# Weighing nanobody swaps against a nuclear pore complex subunit

The target is a Bacteroidota protein annotated as a nuclear pore complex subunit, or possibly one domain of it.

Target sequence: MKDFVLEKTVKTPYVNCDSKSGVIKIIGRSIPENPEEFYLSIFDWIDKYFENPQKETTVNVQLEYINSGSSKFIMELFQRLQDYHDKGFLSKINWYYEEDDEAVLELGKHYQSMINIPFKLIEIY

Starting nanobody, numbered sequentially along the chain: QVQLVESGGGSVQPGESLRLSCQASGRFSDFLYTAWYRQAPGKQRELVARIFFFNRTNYGDSAWGRFTISRDNTRNTVYLQMTSLNVEDTAVYYCNGGILEGSDGIKVTDYWGRGTQVTVSS

Folding the sequences together gives this model.
Amino acid sequence: MKDFVLEKTVKTPYVNCDSKSGVIKIIGRSIPENPEEFYLSIFDWIDKYFENPQKETTVNVQLEYINSGSSKFIMELFQRLQDYHDKGFLSKINWYYEEDDEAVLELGKHYQSMINIPFKLIEIY
Amino acid sequence: QVQLVESGGGSVQPGESLRLSCQASGRFSDFLYTAWYRQAPGKQRELVARIFFFNRTNYGDSAWGRFTISRDNTRNTVYLQMTSLNVEDTAVYYCNGGILEGSDGIKVTDYWGRGTQVTVSS
């Protein structure tokens, strides 16, 4: 299983999907003009990874800015993880937010309320 | 401002079927989720069904196996197909939808319809 890395751009986050550690990172800004094109590659990797996953998969999300289009794909990402978790492939989500970024915190709370796997809201400075 | 308008409510006998419709003044493709809730006399409002942008669905316990939520983006309509209705399904049914709004795109605003009455009586 090969790792998947996308470098950060002004409109898209850094993505690192590490099959050996079971750690997925999505960090930066998510305002792509075509969020489907960007996020479908991540979904494809995730589905292949879960054919033989690590005992627990950790997804770390740290988005300083996100548009409405991306928010729908982030929900789908989390629901995809929930499907695998419900099949016994344990997953957890860490949502990072800066102390004074009330908007990112509130979005994280909204996702947390709708997702049934471990979902932590983690403040950073 | 988004408006949600329910239709298709009415009176039916136990065992019959009914389809509720919800239309939005905006596009349902802009919604993170759309849902049906209901509130029976003397009871708290409860989730019946929810559909997300990618057609994933959640069902409340009372609806499981009998009700189906669906979305038709061409008609900009969300449906609740109810089958095998019984008197305990008598309630006002509300359409709900969440939209991510604002320039930063991170505040979810919940919109609610005014509701449509469903009455099941023998």

Nothing here is measured in an assay; all structures and effects on binding are a model's predictions.

## Phe52Arg

The binder's Phe52, in CDR2, rests against the target's Met75, Gln79 and Met114. What happens if arginine takes its place?

Prediction: Computed binding goes down, and the starting design remains the incumbent. The model cannot place this candidate reliably, but a charge is probably a poor substitute for a ring between two methionines.

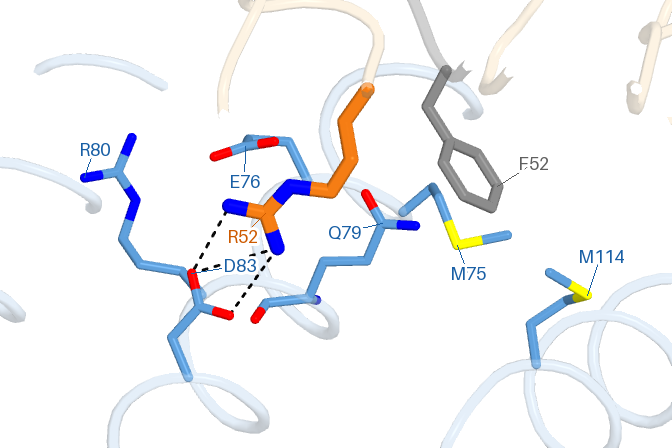
Phe52Arg, with the old side chain gray, the new one orange, and target residues including Met75, Gln79 and Met114 blue. Here and below, any dashes link polar atoms that lie close in one sampled model; only those that persist from model to model count as bonds in the text.

## Leu32Lys

In CDR1, the binder's Leu32 touches the target's Lys72 and Met75. How does lysine fare here?

Prediction: The candidate underperforms in silico and is dropped. No dependable pose emerges, though the swap plausibly trades nonpolar packing for repulsion from the target's Lys72.

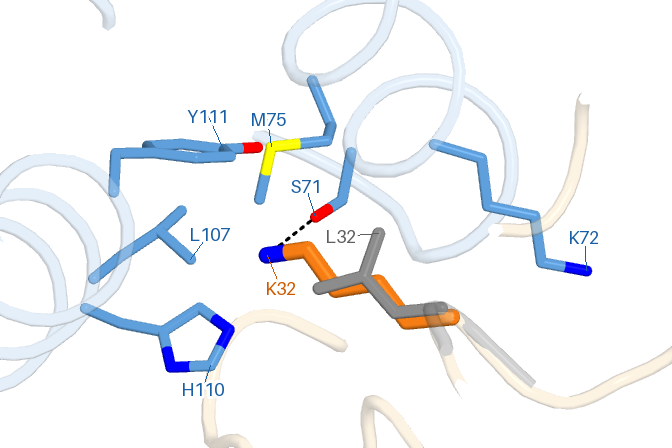
Leu32Lys beside target residues Lys72, Met75 and His110.

## Arg50Leu

The binder's Arg50, in CDR2, only grazes the target's Met114. What does a swap to leucine do?

Prediction: Computed binding is about level, so the incumbent stays. Leucine also just brushes Met114, which suggests that neither side chain contributes much. Elsewhere, the target's Lys72 gains a salt bridge to the binder's Asp30 and loses contact with the binder's Leu32.

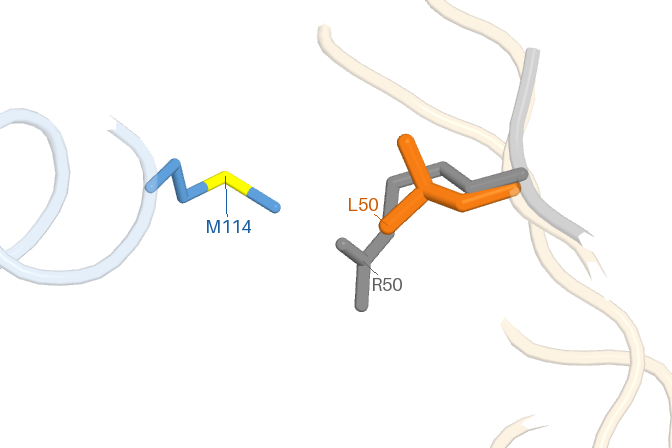
Arg50Leu beside the target's Met114.

## Asp30Pro

The binder's Asp30, in CDR1, has no lasting contact with the target. Does putting proline there matter?

Prediction: By the model, this candidate is less likely to bind, and it is discarded. Its placement is uncertain, so contacts offer no explanation. Proline restricts the backbone and may distort the loop.

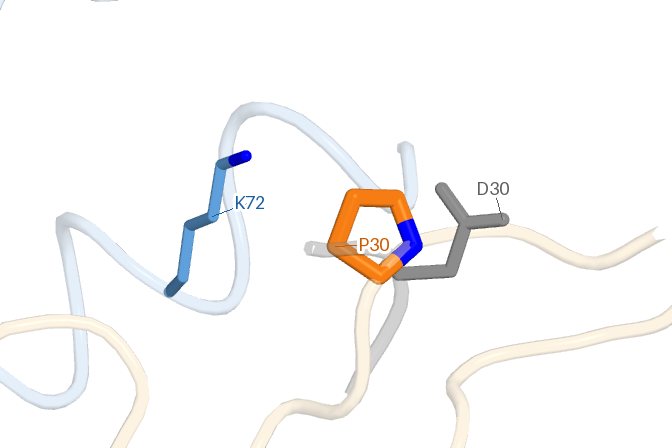
Asp30Pro with the target's Lys72.

## Arg56Tyr

In CDR2, the binder's Arg56 lies against the target's Glu76 and Gln79 and forms salt bridges with Glu76 and Asp83, close to the like-charged Arg80. How does neutral tyrosine compare?

Prediction: Tyrosine is inferior by the score, and arginine stays. The model settles on no clear pose. Losing the salt bridges probably costs more than relief from the target's Arg80 repays.

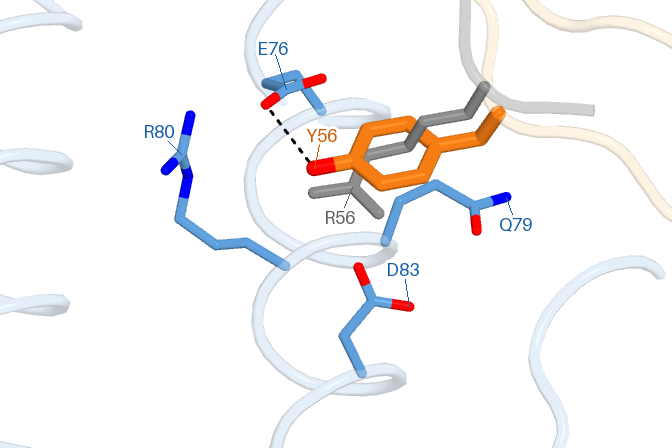
Arg56Tyr with the target's Glu76, Gln79, Arg80 and Asp83.

## Phe53Leu

The binder's Phe53, in CDR2, leans on the target's Lys72. What follows from swapping it for leucine?

Prediction: Computed binding goes down, and the swap is set aside. The pose is unreliable, but leucine may cover the hydrocarbon stem of lysine less well than a flat phenyl ring does.

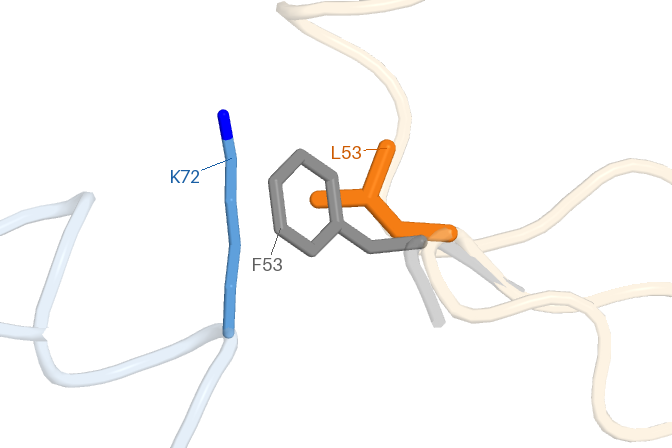
Phe53Leu next to the target's Lys72.

## Asp104Ile

In CDR3, the binder's Asp104 makes only glancing contact with the target's Tyr65 and Ala103. What does isoleucine do here?

Prediction: The candidate outperforms the starting design in silico and becomes the incumbent. Ile104 settles against the target's Tyr65, while the binder's Ile106 loses contact with the target's Leu107. A branched hydrocarbon likely suits the aromatic ring better than a carboxylate, which prefers water.

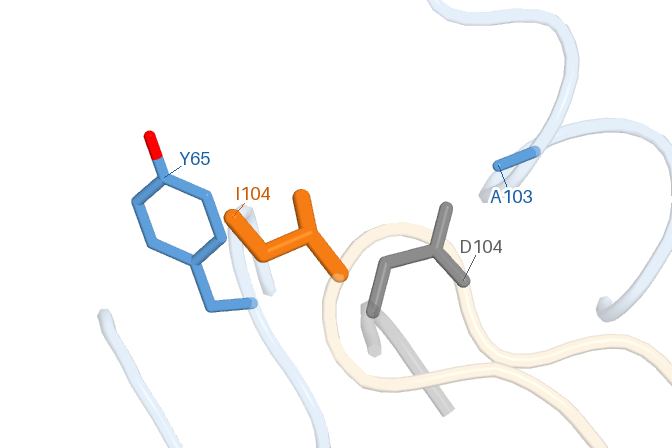
Asp104Ile with the target's Tyr65 and Ala103.

## Phe53Trp

With Asp104Ile in place, the binder's Phe53 still meets the target's Lys72. How does the larger tryptophan compare?

Prediction: It is inferior by the score, so phenylalanine stays. Trp53 touches the target's Lys72 and Phe73 and hydrogen bonds to the Lys72 backbone. Its neighbors rearrange, however: amid some gains, the binder's Phe54 loses the target's Phe73, and the binder's Arg56 loses the target's Gln79. Taken with the leucine result, this suggests that phenylalanine has the size and shape this spot needs.

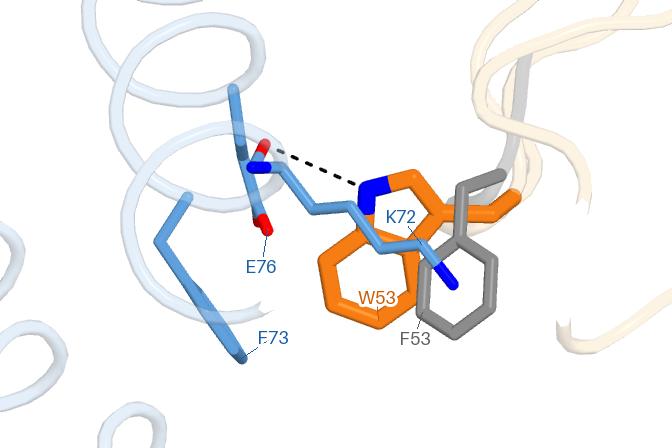
Phe53Trp with the target's Lys72, Phe73 and Glu76.

## Arg56Tyr on the Asp104Ile background

The incumbent's Arg56 still pairs with the target's Glu76 and Asp83 and touches Gln79. How does tyrosine fare now that CDR3 has changed?

Prediction: The candidate underperforms by a wide margin in silico and is dropped. Again there is no trustworthy pose. The CDR3 swap presumably does nothing to replace the charge pairing lost in CDR2.

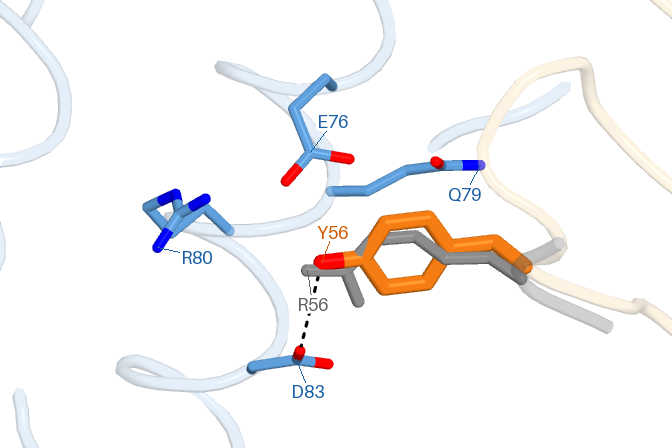
Arg56Tyr among target residues Glu76, Gln79, Arg80 and Asp83.

## Gly105Arg

The binder's Gly105, in CDR3, scarcely reaches the target's Ala103. What happens when it becomes a long, charged arginine?

Prediction: Computed binding goes up sharply, making Asp104Ile/Gly105Arg the incumbent. Arg105 forms a salt bridge with the target's Asp101, lies against Tyr65 and hydrogen bonds to the Glu64 backbone. The binder's Ile104 and Ile106 both gain main-chain hydrogen bonds with the target's Ile66, and Ile104 also reaches the target's Ile31. The binder's Leu100 leaves the target's Ser68 and Ser71. Arginine seems to anchor the loop so that its backbone can pair with the target's.

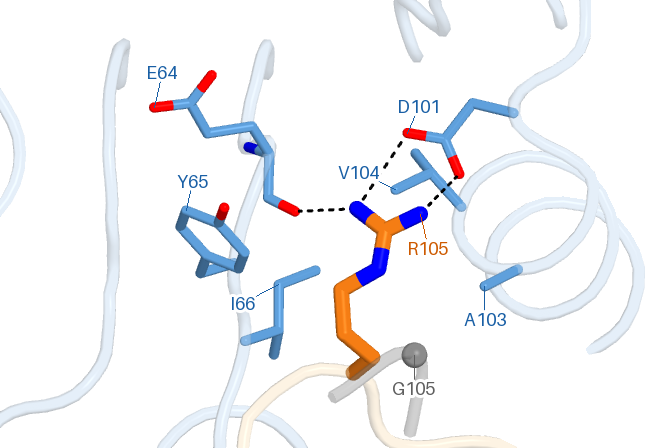
Gly105Arg with target residues including Glu64, Tyr65, Ile66 and Asp101.

## Leu32Glu

The incumbent's Leu32 sits against the target's Lys72 and Met75. What does negatively charged glutamate do at this CDR1 position?

Prediction: The model rates the candidate much less likely to bind, and leucine stays. Glu32 touches and hydrogen bonds to the target's His110 instead of pairing with Lys72. Some CDR3 contacts also go, including the bond from the binder's Arg105 to the target's Glu64. With either charge faring poorly, nonpolar packing is probably what matters here.

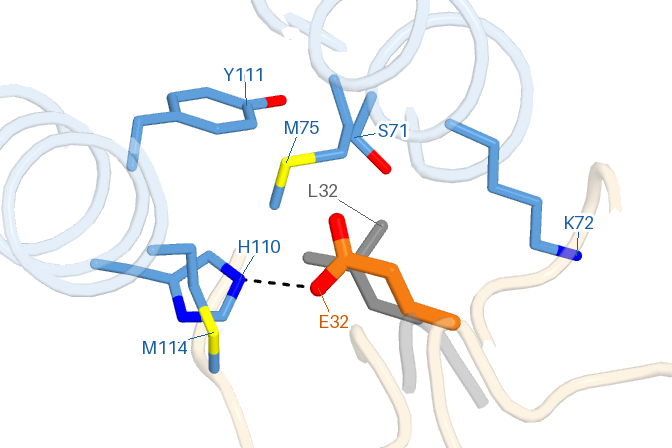
Leu32Glu near the target's Lys72, Met75 and His110.

## Val108Asn

In CDR3, the binder's Val108 touches the target's His110 and hydrogen bonds to it through its own backbone. How does polar asparagine compare?

Prediction: It is far inferior by the score and is not kept. Asn108 holds no stable contact, and the nanobody shifts on the target. The binder's Leu100 finds new partners, but its Phe52 and Arg56 lose packing against the target's Gln79 and Glu76, respectively. Valine may help seat the whole binder.

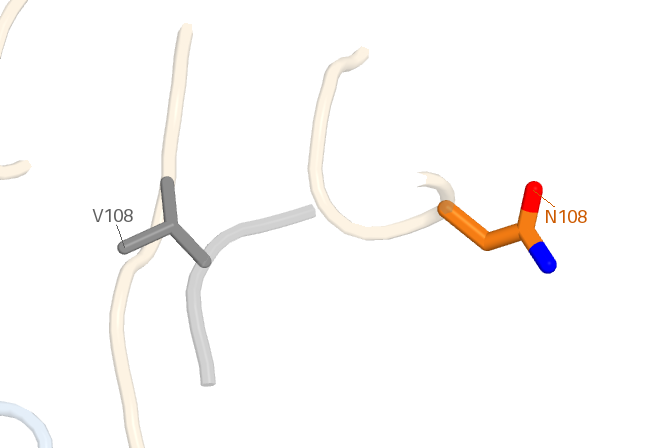
Val108Asn with the old binder laid onto the new pose and no target residue near enough to draw.

## Leu32Tyr

The binder's Leu32 contacts the target's Lys72 and Met75 with an aliphatic side chain. What if it becomes aromatic tyrosine?

Prediction: Computed binding goes down steeply, and the incumbent stands. Tyr32 keeps both partners and adds packing and a hydrogen bond with the target's His110. Among the changes elsewhere, the binder's Ser29 loses its backbone bond to the target's Lys72. The bulky ring may displace its neighbors, so the site seems to prefer something compact as well as nonpolar.

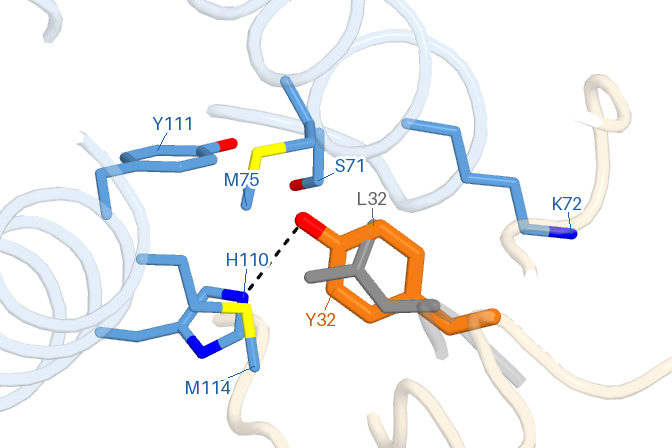
Leu32Tyr with target residues including Lys72, Met75 and His110.

## Arg56Lys

The binder's Arg56 bridges the target's Glu76 and Asp83 while touching Gln79. What changes with lysine, which carries the same charge?

Prediction: The candidate badly underperforms in silico and is discarded. Lys56 retains only the salt bridge to Asp83, and the binder's Phe54 slides from the target's Lys72 and Phe73 to Met75 and Gln79. Arginine's broad guanidinium group can apparently span both acids in a way that neither lysine nor tyrosine matches.

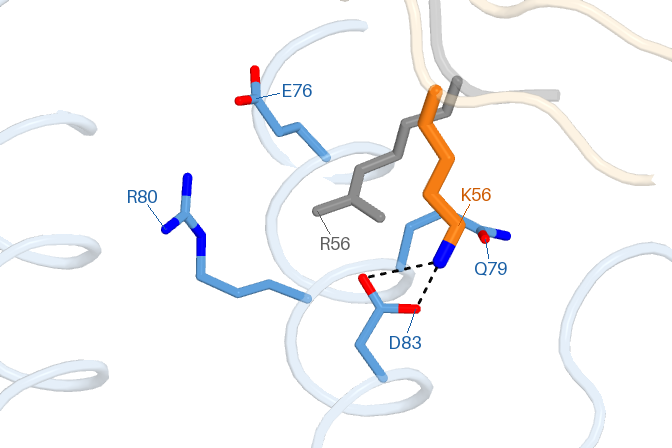
Arg56Lys facing the target's Glu76, Gln79, Arg80 and Asp83.

## Phe54Ala

In CDR2, the binder's Phe54 covers the target's Lys72, Phe73 and Glu76. What is the effect of trimming it to alanine?

Prediction: Binding becomes far less likely, by the model, so the ring stays. Ala54 merely skims Glu76, and over in CDR3 the binder's Ile106 lets go of the target's Ile66. The binder's Phe53 picks up the target's Phe73, but that seems too little to replace the lost surface.

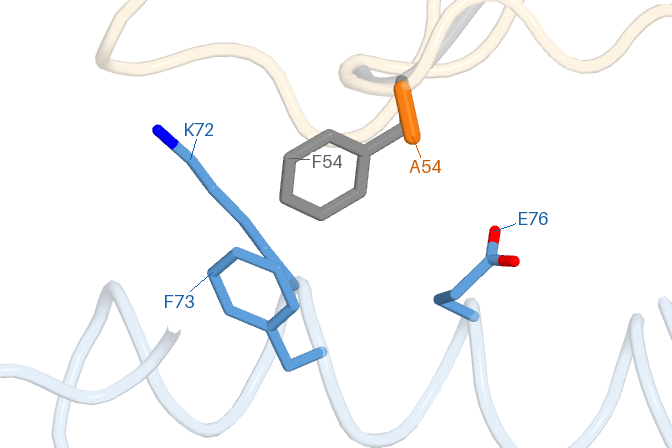
Phe54Ala with the target's Lys72, Phe73 and Glu76.

## Arg105Ser

The binder's Arg105 engages the target's Glu64, Tyr65 and Asp101. How does small, polar serine fare in this part of CDR3?

Prediction: Serine is inferior by the score, and arginine is retained. Like the original glycine, Ser105 hardly reaches the target's Ala103, and the binder's Ile104 and Ile106 lose their main-chain bonds to the target's Ile66. This supports the idea that the pairing depends on arginine itself, beyond simply removing a flexible glycine.

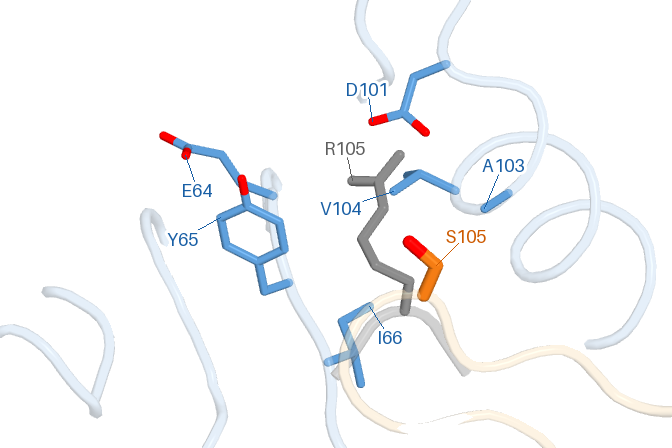
Arg105Ser near the target's Glu64, Tyr65, Asp101 and Ala103.

## Phe54Glu

The ring of the binder's Phe54 lies across the target's Lys72, Phe73 and Glu76. What does glutamate make of this mixed surface?

Prediction: Computed binding goes down, leaving the incumbent in place. Glu54 only brushes Phe73 and Glu76 and forms no salt bridge with Lys72. As with alanine, lost ring packing is the likely cost.

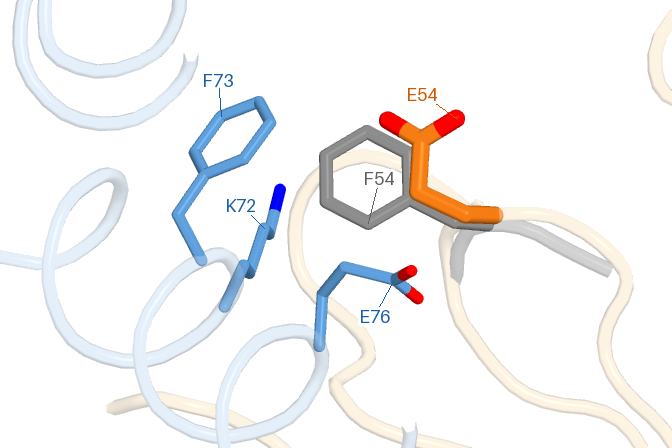
Phe54Glu beside the target's Lys72, Phe73 and Glu76.

## Ile106Trp

In CDR3, the binder's Ile106 pairs backbones with the target's Ile66 and nestles against Ile66, Ser68 and Leu107. What happens with tryptophan here?

Prediction: The candidate is far inferior by the score and is dropped. Trp106 spreads over the target's Tyr65, Ile66, Ala103, Val104 and Leu107, but its main-chain bond to Ile66 is gone, and the binder's Ile104 loses the target's Ile31. The extra bulk probably pushes the loop out of alignment.

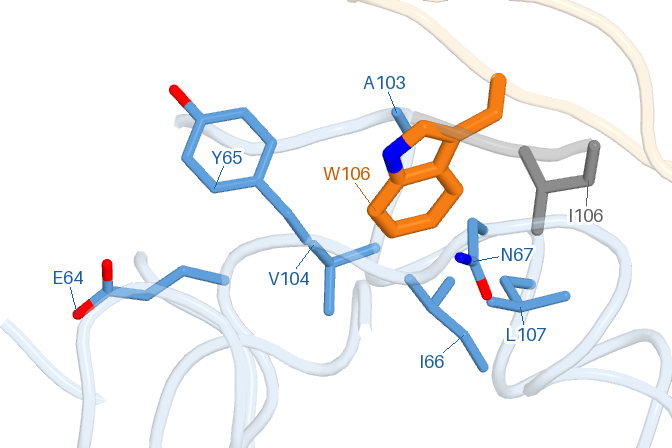
Ile106Trp among target residues Tyr65, Ile66, Ala103, Val104 and Leu107.

## What this target wants from a binder

The best design overall is Asp104Ile/Gly105Arg, which far outperforms the starting nanobody in silico and has a confidently predicted interface.

Final sequence: QVQLVESGGGSVQPGESLRLSCQASGRFSDFLYTAWYRQAPGKQRELVARIFFFNRTNYGDSAWGRFTISRDNTRNTVYLQMTSLNVEDTAVYYCNGGILEGSIRIKVTDYWGRGTQVTVSS

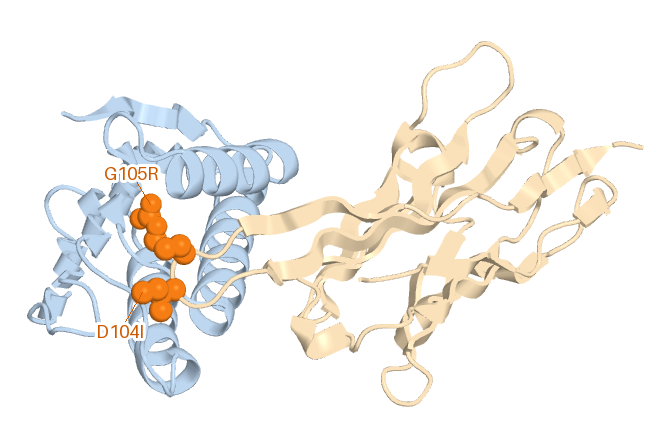
The whole final complex, with the target pale blue, the binder pale orange and the Asp104Ile/Gly105Arg side chains as orange spheres.

The predictions favor a CDR3 whose backbone pairs with the target's Ile66. That goes with a nonpolar side chain at binder position 104 against the target's Tyr65, arginine at 105 reaching the target's Asp101, and isoleucine rather than a bulky ring at 106. Valine at 108 is preferred over asparagine beside the target's His110.

Along the target's helical stretch from Lys72 to Asp83, they favor a compact leucine at binder position 32, phenylalanines at 52, 53 and 54, and arginine at 56 to span the target's Glu76 and Asp83.

They argue against charges at binder positions 32, 52 and 54, proline at 30, smaller side chains at 53, 54 and 105, and oversized rings at 32, 53 and 106. Such rings add local contacts yet lower computed binding, so judge a swap by what it does to the whole interface.